# A nanobody against a viral coil-containing protein

The target is a coil-containing protein from an unclassified member of the Caudoviricetes, and the sequence may be just one domain of it. The binding site lies on helices that display aromatic, polar and charged side chains.

Target sequence: MAETYKPTSAMASAARRAKKMRDSQPPSNQGMTATGLARMNQLINREPLSLSVVKRMYSFFSRHEVDKKSSSWKKGNSKGEQGWLGWGGDAGYSWSRAIVNRENRAKN

Starting nanobody (116 residues): QVQLVESGGGLVQPRGSLRLSCAASGFSISQALMSWYRQAPGKEREMVSTIIILIDEINYSDSVKGRFTISRDNAKNTVYLHMNSLKPEDTAVYYCNARHGGRNPWGQGTQVTVSS

Predicted structure:
Amino acid sequence: MAETYKPTSAMASAARRAKKMRDSQPPSNQGMTATGLARMNQLINREPLSLSVVKRMYSFFSRHEVDKKSSSWKKGNSKGEQGWLGWGGDAGYSWSRAIVNRENRAKN
Amino acid sequence: QVQLVESGGGLVQPRGSLRLSCAASGFSISQALMSWYRQAPGKEREMVSTIIILIDEINYSDSVKGRFTISRDNAKNTVYLHMNSLKPEDTAVYYCNARHGGRNPWGQGTQVTVSS
Repeated sequence: MAETYKPTSAMASAARRAKKMRDSQPPSNQGMTATGLARMNQLINREPLSLSVVKRMYSFFSRHEVDKKSSSWKKGNSKGEQGWLGWGGDAGYSWSRAIVNRENRAKN
Repeated sequence: QVQLVESGGGLVQPRGSLRLSCAASGFSISQALMSWYRQAPGKEREMVSTIIILIDEINYSDSVKGRFTISRDNAKNTVYLHMNSLKPEDTAVYYCNARHGGRNPWGQGTQVTVSS
């Protein structure tokens, strides 16, 4: 049986903020793909996640971190911010990074 | 300092092959999104291929599928673009790009010219 990883309460809180933020926006400014929305719901419910999913989360955060510097992100309620929070926010980034790094060390 | 350096471009005949290299320094590619883009004169820069290295998720533009292959060597901190069955329309400057940890560096580019 493969090990699973339960999201923290901070990650669930970030995902709930993403849902509230997204629901407050007109359709033209509602972010997240179907995959992003599914991830958000998993985090809200703190559903255990596979290592494969955790790696996808870390990859998402790592490649989108630069977008936090954009003017649209700084104005608030951007599609980028909705996605970031929907995947667990800064808490999700730290959490997924720690798991990936721990699993890499275990192979040594 | 973060840097990407492309190499391996040149002049090649149609249906020929080339291998481009992108050597990264100042960061590890092992957890980055690495990409190849190209820009022909008078055209916008377009995506050619991407690899999310941590999960080995690879994508290609429709124009290069089946002809180009992206690969990596994490030990050499390098990604490659293997280009086969080259066509004159593949003529462009090819750029390497990375996204990781709040950084989005570009290389200086390497020219690929496919003679008609």

Numbering runs sequentially along each chain and follows no antibody scheme. All structures are computed, and every verdict on binding comes from a prediction of the interface, not a measurement.

At the start, the binder's CDR1 loop meets target Y58 and R63. CDR2 lies against target K55, R56, Y58, R63 and V100, while CDR3 runs along the stretch from S62 to K69. Each step alters the best design so far and is compared with it.

## The CDR3 and CDR2 loops

Step 1. What does G101F do in CDR3?

Result: The modelled interface improves greatly, and the change is kept. The glycine hydrogen-bonds to target S62 through its backbone, whereas the phenylalanine packs on target R97, whose long side chain can offer a ring a broad surface.

The pose shifts too. Binder Q31 trades target Y58 for a hydrogen bond to N101, binder L33 and I52 gain packing on target S62 and Y58 respectively, and binder L54 leaves target K55. The benefit may come from this whole rearrangement as much as from the ring's own contact.

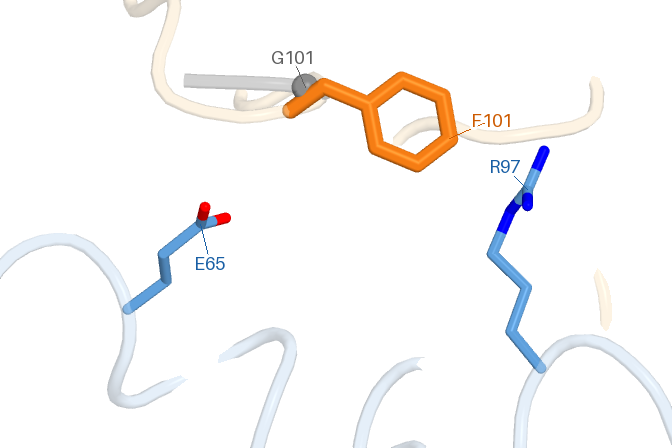
G101F near target E65 and R97, with the old binder laid onto the new pose; close-ups show the old side chain in gray, the new one in orange and target residues in blue. Here and below, any dashes link polar atoms that lie close in one sampled model; some don't hold up in repeat predictions, and the text doesn't count them.

Step 2. How does the design fare with E57V in CDR2?

Result: It ranks far lower. The glutamate hydrogen-bonds to target S59 and forms a salt bridge with R63. Valine can do neither, which probably explains why the variant cannot be placed reliably on the target.

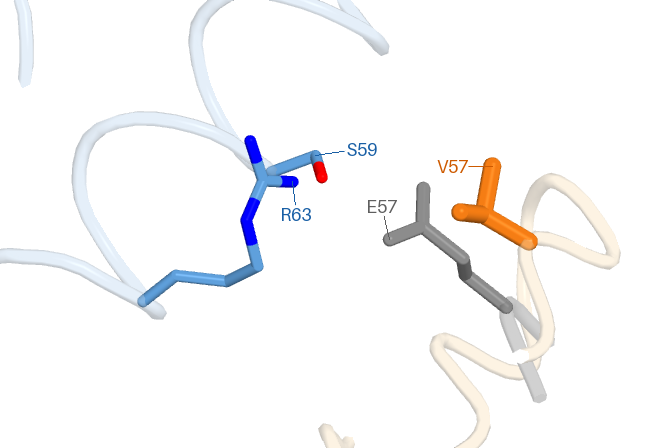
E57V beside target S59 and R63.

Step 3. What follows from L54G, also in CDR2?

Result: The modelled interface deteriorates. The leucine packs on target Y58, V100 and N101, while its backbone hydrogen-bonds to N104. Glycine retains only the backbone bond. Binder Q31 gains packing on target N101, but this apparently cannot replace the lost hydrophobic surface.

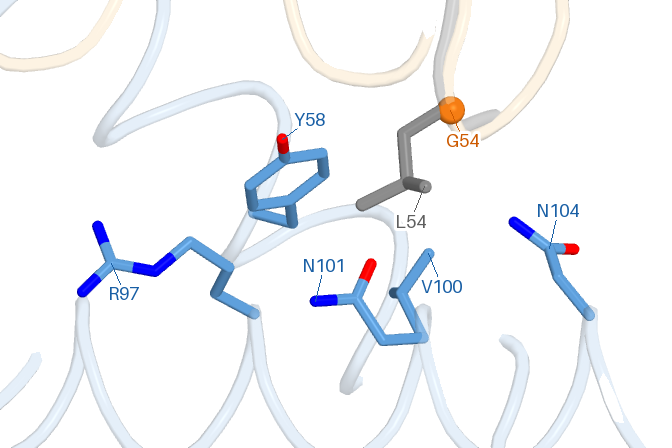
L54G among target Y58, R97, V100, N101 and N104.

Step 4. What happens with F101Q in CDR3?

Result: The design ranks much lower. Packing on target R97 gives way to a hydrogen bond to Y58 and backbone bonds to S62. The pose shifts, restoring several starting contacts, while binder L33 and I52 lose packing around target Y58, S59 and S62. The new hydrogen bonds seem a poor exchange for the arrangement that phenylalanine supports.

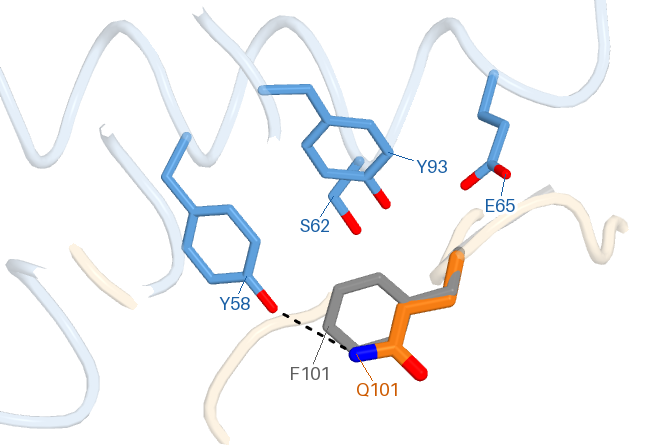
F101Q with target Y58, S62, E65 and Y93, the old binder laid onto the new pose.

Step 5. How does I55Q affect CDR2?

Result: The modelled interface deteriorates sharply. The isoleucine rests on target K55, Y58, S59 and V100, and with glutamine no dependable pose emerges. A flexible, polar side chain is probably a poor cover for the ring and hydrocarbon surfaces here.

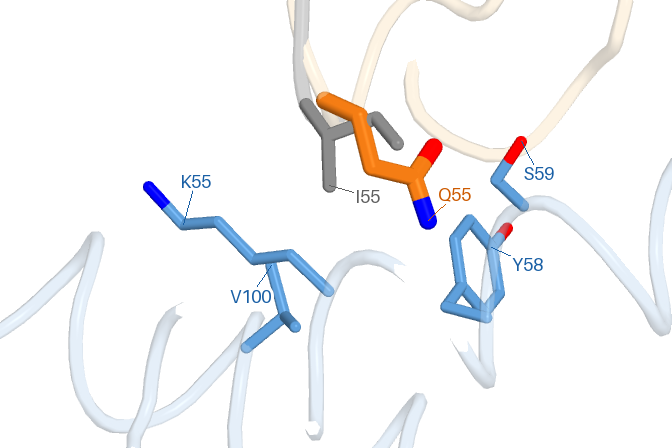
I55Q with target K55, Y58, S59 and V100, the variant laid onto the earlier design's pose.

## Around target Y58, S62 and R63

Step 6. Where does L33V in CDR1 leave the design?

Result: Its rank is about the same, and the change is not adopted. The leucine packs on target S62 and R63, while the shorter valine only grazes S62. Binder Q31 and R99 also lose hydrogen bonds, and binder I52 loses packing on target S59. The contacts do not explain why this costs so little.

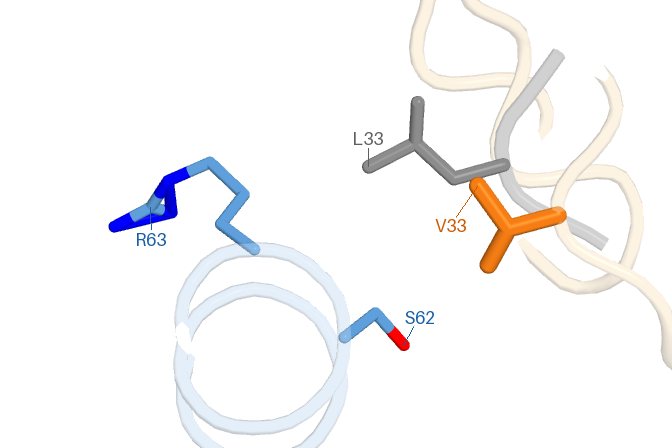
L33V next to target S62 and R63.

Step 7. What is the effect of I52W in CDR2?

Result: The variant ranks far lower. The isoleucine fits against target Y58, S59 and S62, but tryptophan leaves the binder's placement uncertain. Its large, rigid ring system may be the wrong shape for a spot so close to the helix.

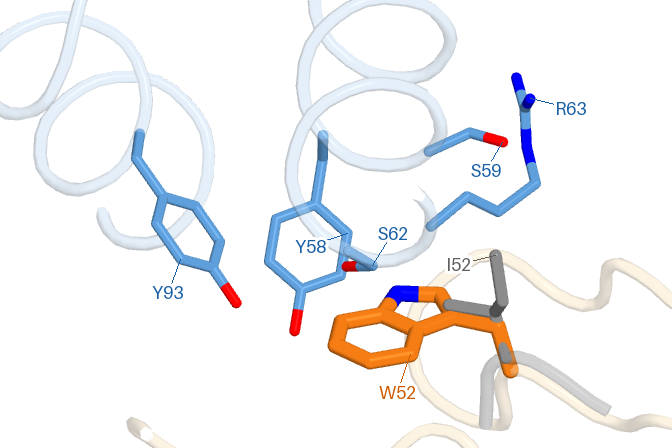
I52W with target Y58, S59, S62, R63 and Y93, the variant laid onto the earlier design's pose.

Step 8. What comes of pairing L54T in CDR2 with R99N in CDR3?

Result: The modelled interface deteriorates badly, with no trustworthy pose. Threonine offers less hydrophobic surface than the leucine lying on target Y58, V100 and N101. Asparagine is shorter than the arginine, which hydrogen-bonds to the backbone of target R63 and packs on V66. Either change, or both, could be responsible.

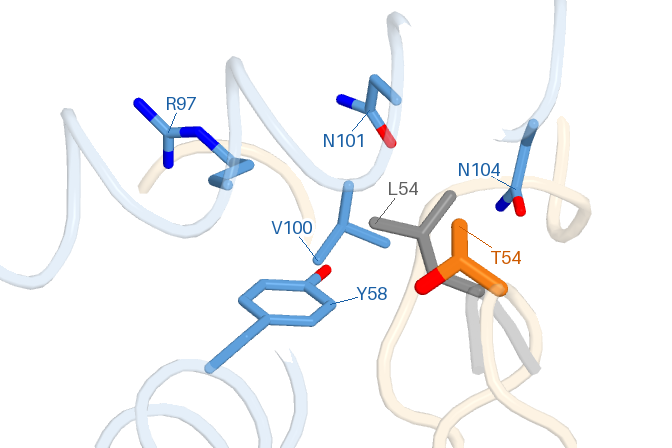
L54T among target Y58, R97, V100, N101 and N104.

Step 9. And what of L54F alone?

Result: This design ranks far below the best design so far. Phenylalanine is hydrophobic, like the leucine it replaces against target Y58, V100 and N101, yet it yields no reliable pose. Since glycine also loses ground, the site seems to select for leucine's size and shape.

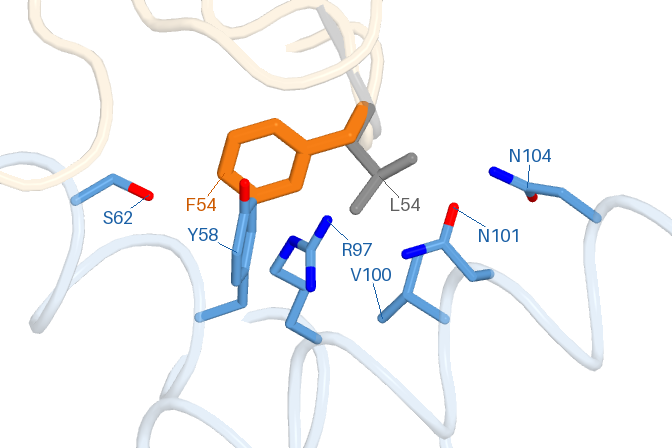
L54F with target Y58, S62, R97, V100, N101 and N104, the variant laid onto the earlier design's pose.

## The CDR3 backbone and the CDR2 side chains

Step 10. What does G102V bring to CDR3?

Result: The design ranks lower. The glycine backbone hydrogen-bonds to target E65 and K69, and valine keeps only the bond to K69. Elsewhere, binder L54 gains packing on target R97 and binder L33 leaves S62. A branched residue restricts the backbone, which may keep the loop from reaching E65.

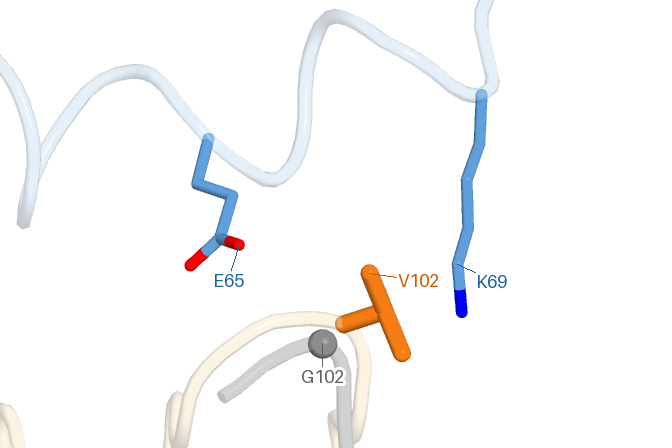
G102V near target E65 and K69.

Step 11. How does I55T in CDR2 compare?

Result: It ranks far lower, and its pose is uncertain. Threonine branches as isoleucine does, but is smaller and carries a hydroxyl. Together with the glutamine variant, this suggests that the patch formed by target K55, Y58, S59 and V100 prefers a substantial nonpolar side chain.

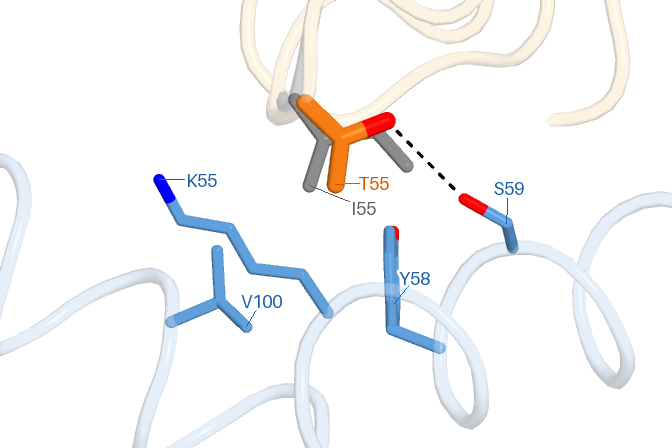
I55T against target K55, Y58, S59 and V100.

Step 12. What happens when E57M in CDR2 accompanies F101G in CDR3?

Result: The modelled interface deteriorates severely, leaving no credible pose. Methionine lacks the carboxylate that engages target S59 and R63, and glycine lacks the ring that packs on R97. Earlier steps suggest that both losses matter, though their shares cannot be separated here.

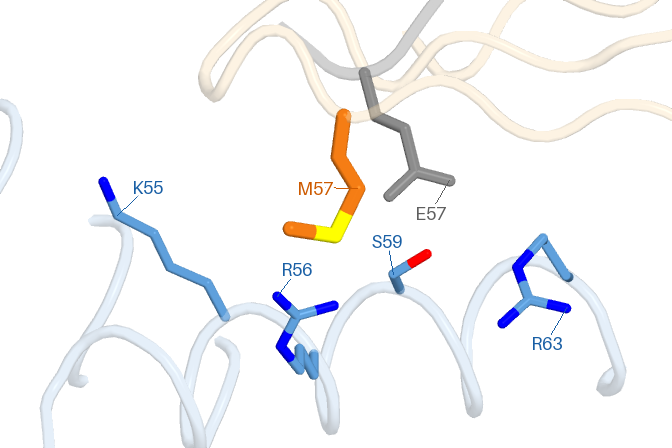
E57M near target K55, R56, S59 and R63.

## Across the three loops

Step 13. What do I29V in CDR1 and I53V in CDR2 do together?

Result: The modelled interface improves, and both changes are carried forward. Neither position touches the target consistently, before or after. Binder L54 gains packing on target R97 and binder L33 leaves S62, but the same exchange occurs in step 10, so the contacts do not explain the gain. The smaller side chains may let the loops settle differently, and neither can be credited alone.

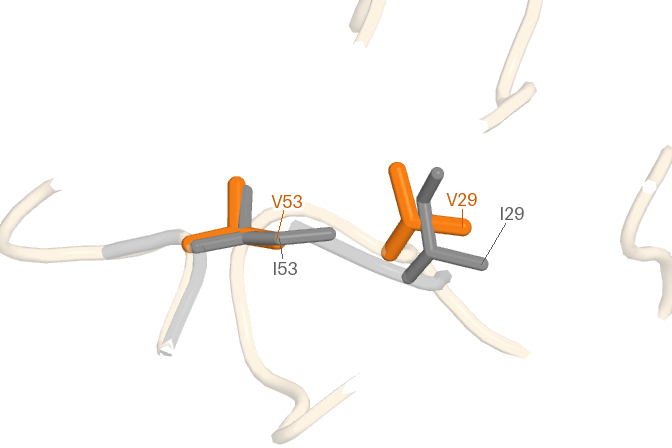
I29V and I53V, with no target residue close enough to be drawn.

Step 14. How does R99Q play out in CDR3?

Result: The design ranks higher and becomes the best design so far. By now the arginine only brushes target R63 and V66, whereas glutamine hydrogen-bonds to E65 and packs against it. Binder T50 also gains a hydrogen bond to target R63. The neutral amide seems to fit E65 well, and removing a positive charge near R63 may help.

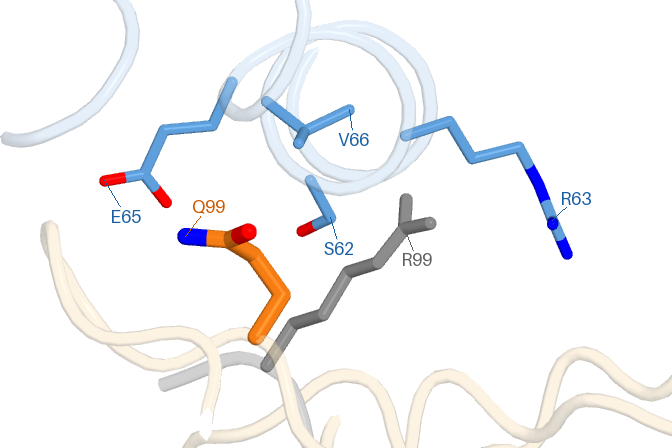
R99Q with target S62, R63, E65 and V66.

Step 15. What is the outcome of Q31Y in CDR1?

Result: The modelled interface deteriorates. The glutamine hydrogen-bonds to target R97 and N101. Tyrosine packs on both but keeps only the bond to N101. Binder L54 loses its packing on target N101, and binder F101 loses its contacts with target E65 and Y93, so the ring may be nudging the other loops out of place.

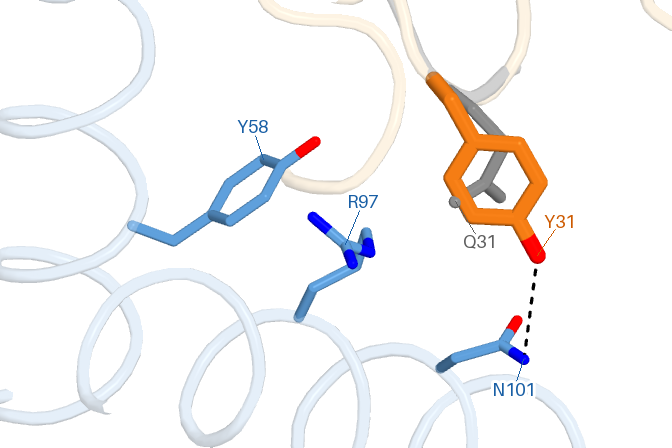
Q31Y near target Y58, R97 and N101.

Step 16. How do I52H and I55S fare together in CDR2?

Result: The pair ranks much lower, and no pose can be trusted. Binder I52 packs on target Y58, S59, S62 and R63, and binder I55 on K55, Y58, S59 and V100. Making both polar probably strips the helix of its hydrophobic partners, although neither change is isolated.

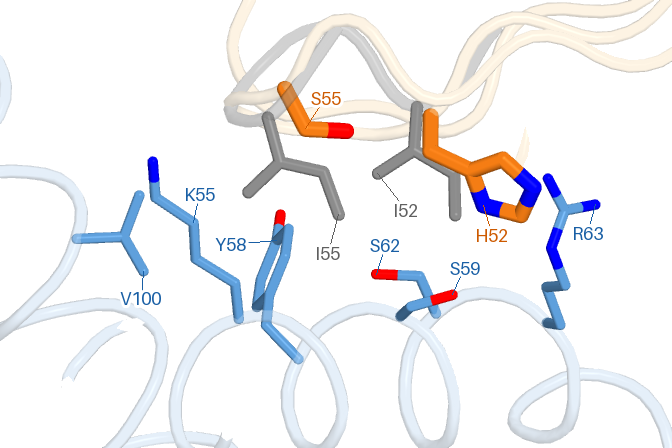
I52H and I55S with target K55, Y58, S59, S62, R63 and V100, the variant laid onto the earlier design's pose.

Step 17. What does F101R do in CDR3?

Result: The ranking is essentially unchanged, and phenylalanine stays. It packs on target Y93 and R97, with a backbone hydrogen bond to E65. Arginine instead brings a positive charge close to R97, so the contacts do not explain the tie. Its size and flat end group may partly stand in for a ring.

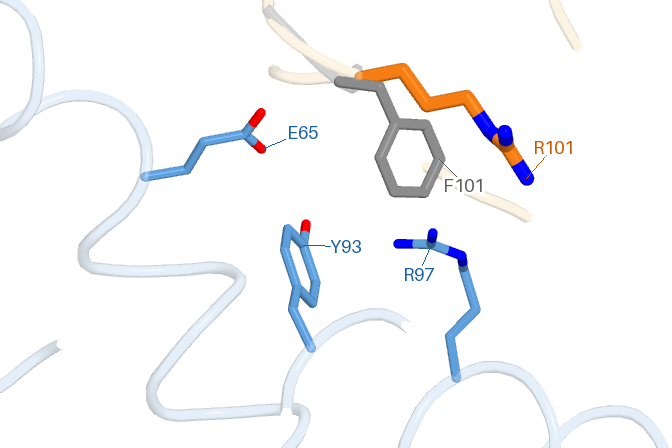
F101R beside target E65, Y93 and R97.

## What this target wants

The overall best design comes from step 14 and carries I29V, I53V, R99Q and G101F. It ranks far higher than the start, and its interface is predicted with confidence.

Final nanobody: QVQLVESGGGLVQPRGSLRLSCAASGFSVSQALMSWYRQAPGKEREMVSTIIVLIDEINYSDSVKGRFTISRDNAKNTVYLHMNSLKPEDTAVYYCNAQHFGRNPWGQGTQVTVSS

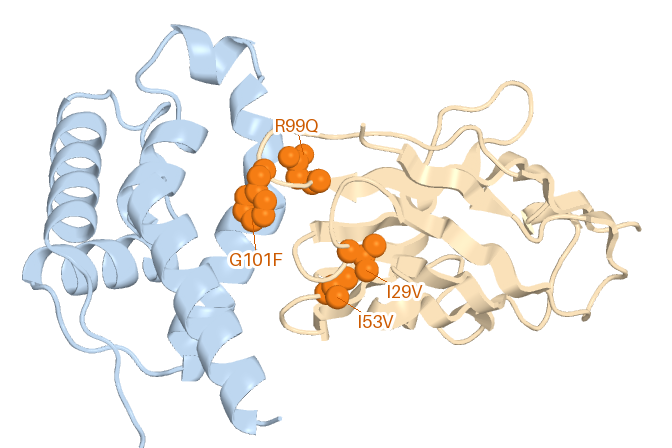
The whole final complex, with the target in pale blue, the binder in pale orange and the side chains that differ from the start as orange spheres.

The predictions favor a hydrophobic CDR2 with medium-sized, branched side chains. Binder I52, L54 and I55 all pack on target Y58 and together cover neighboring residues from K55 to N101. Beside them, binder E57 supplies a negative charge for target R63 and a hydrogen bond to S59.

In CDR3, the predictions favor a large side chain at binder position 101, with phenylalanine packing on target Y93 and R97 and arginine ranking similarly. Glutamine at 99 and glycine at 102 engage target E65. In CDR1, glutamine at 31 suits target R97 and N101, while position 33 accepts leucine or valine. Valines at 29 and 53 are favored as a pair.

The predictions argue against large rings at binder positions 31, 52 and 54, polar residues at 55, and loss of the acid at 57. They also disfavor glycine at 54, glycine or glutamine at 101, and valine at 102.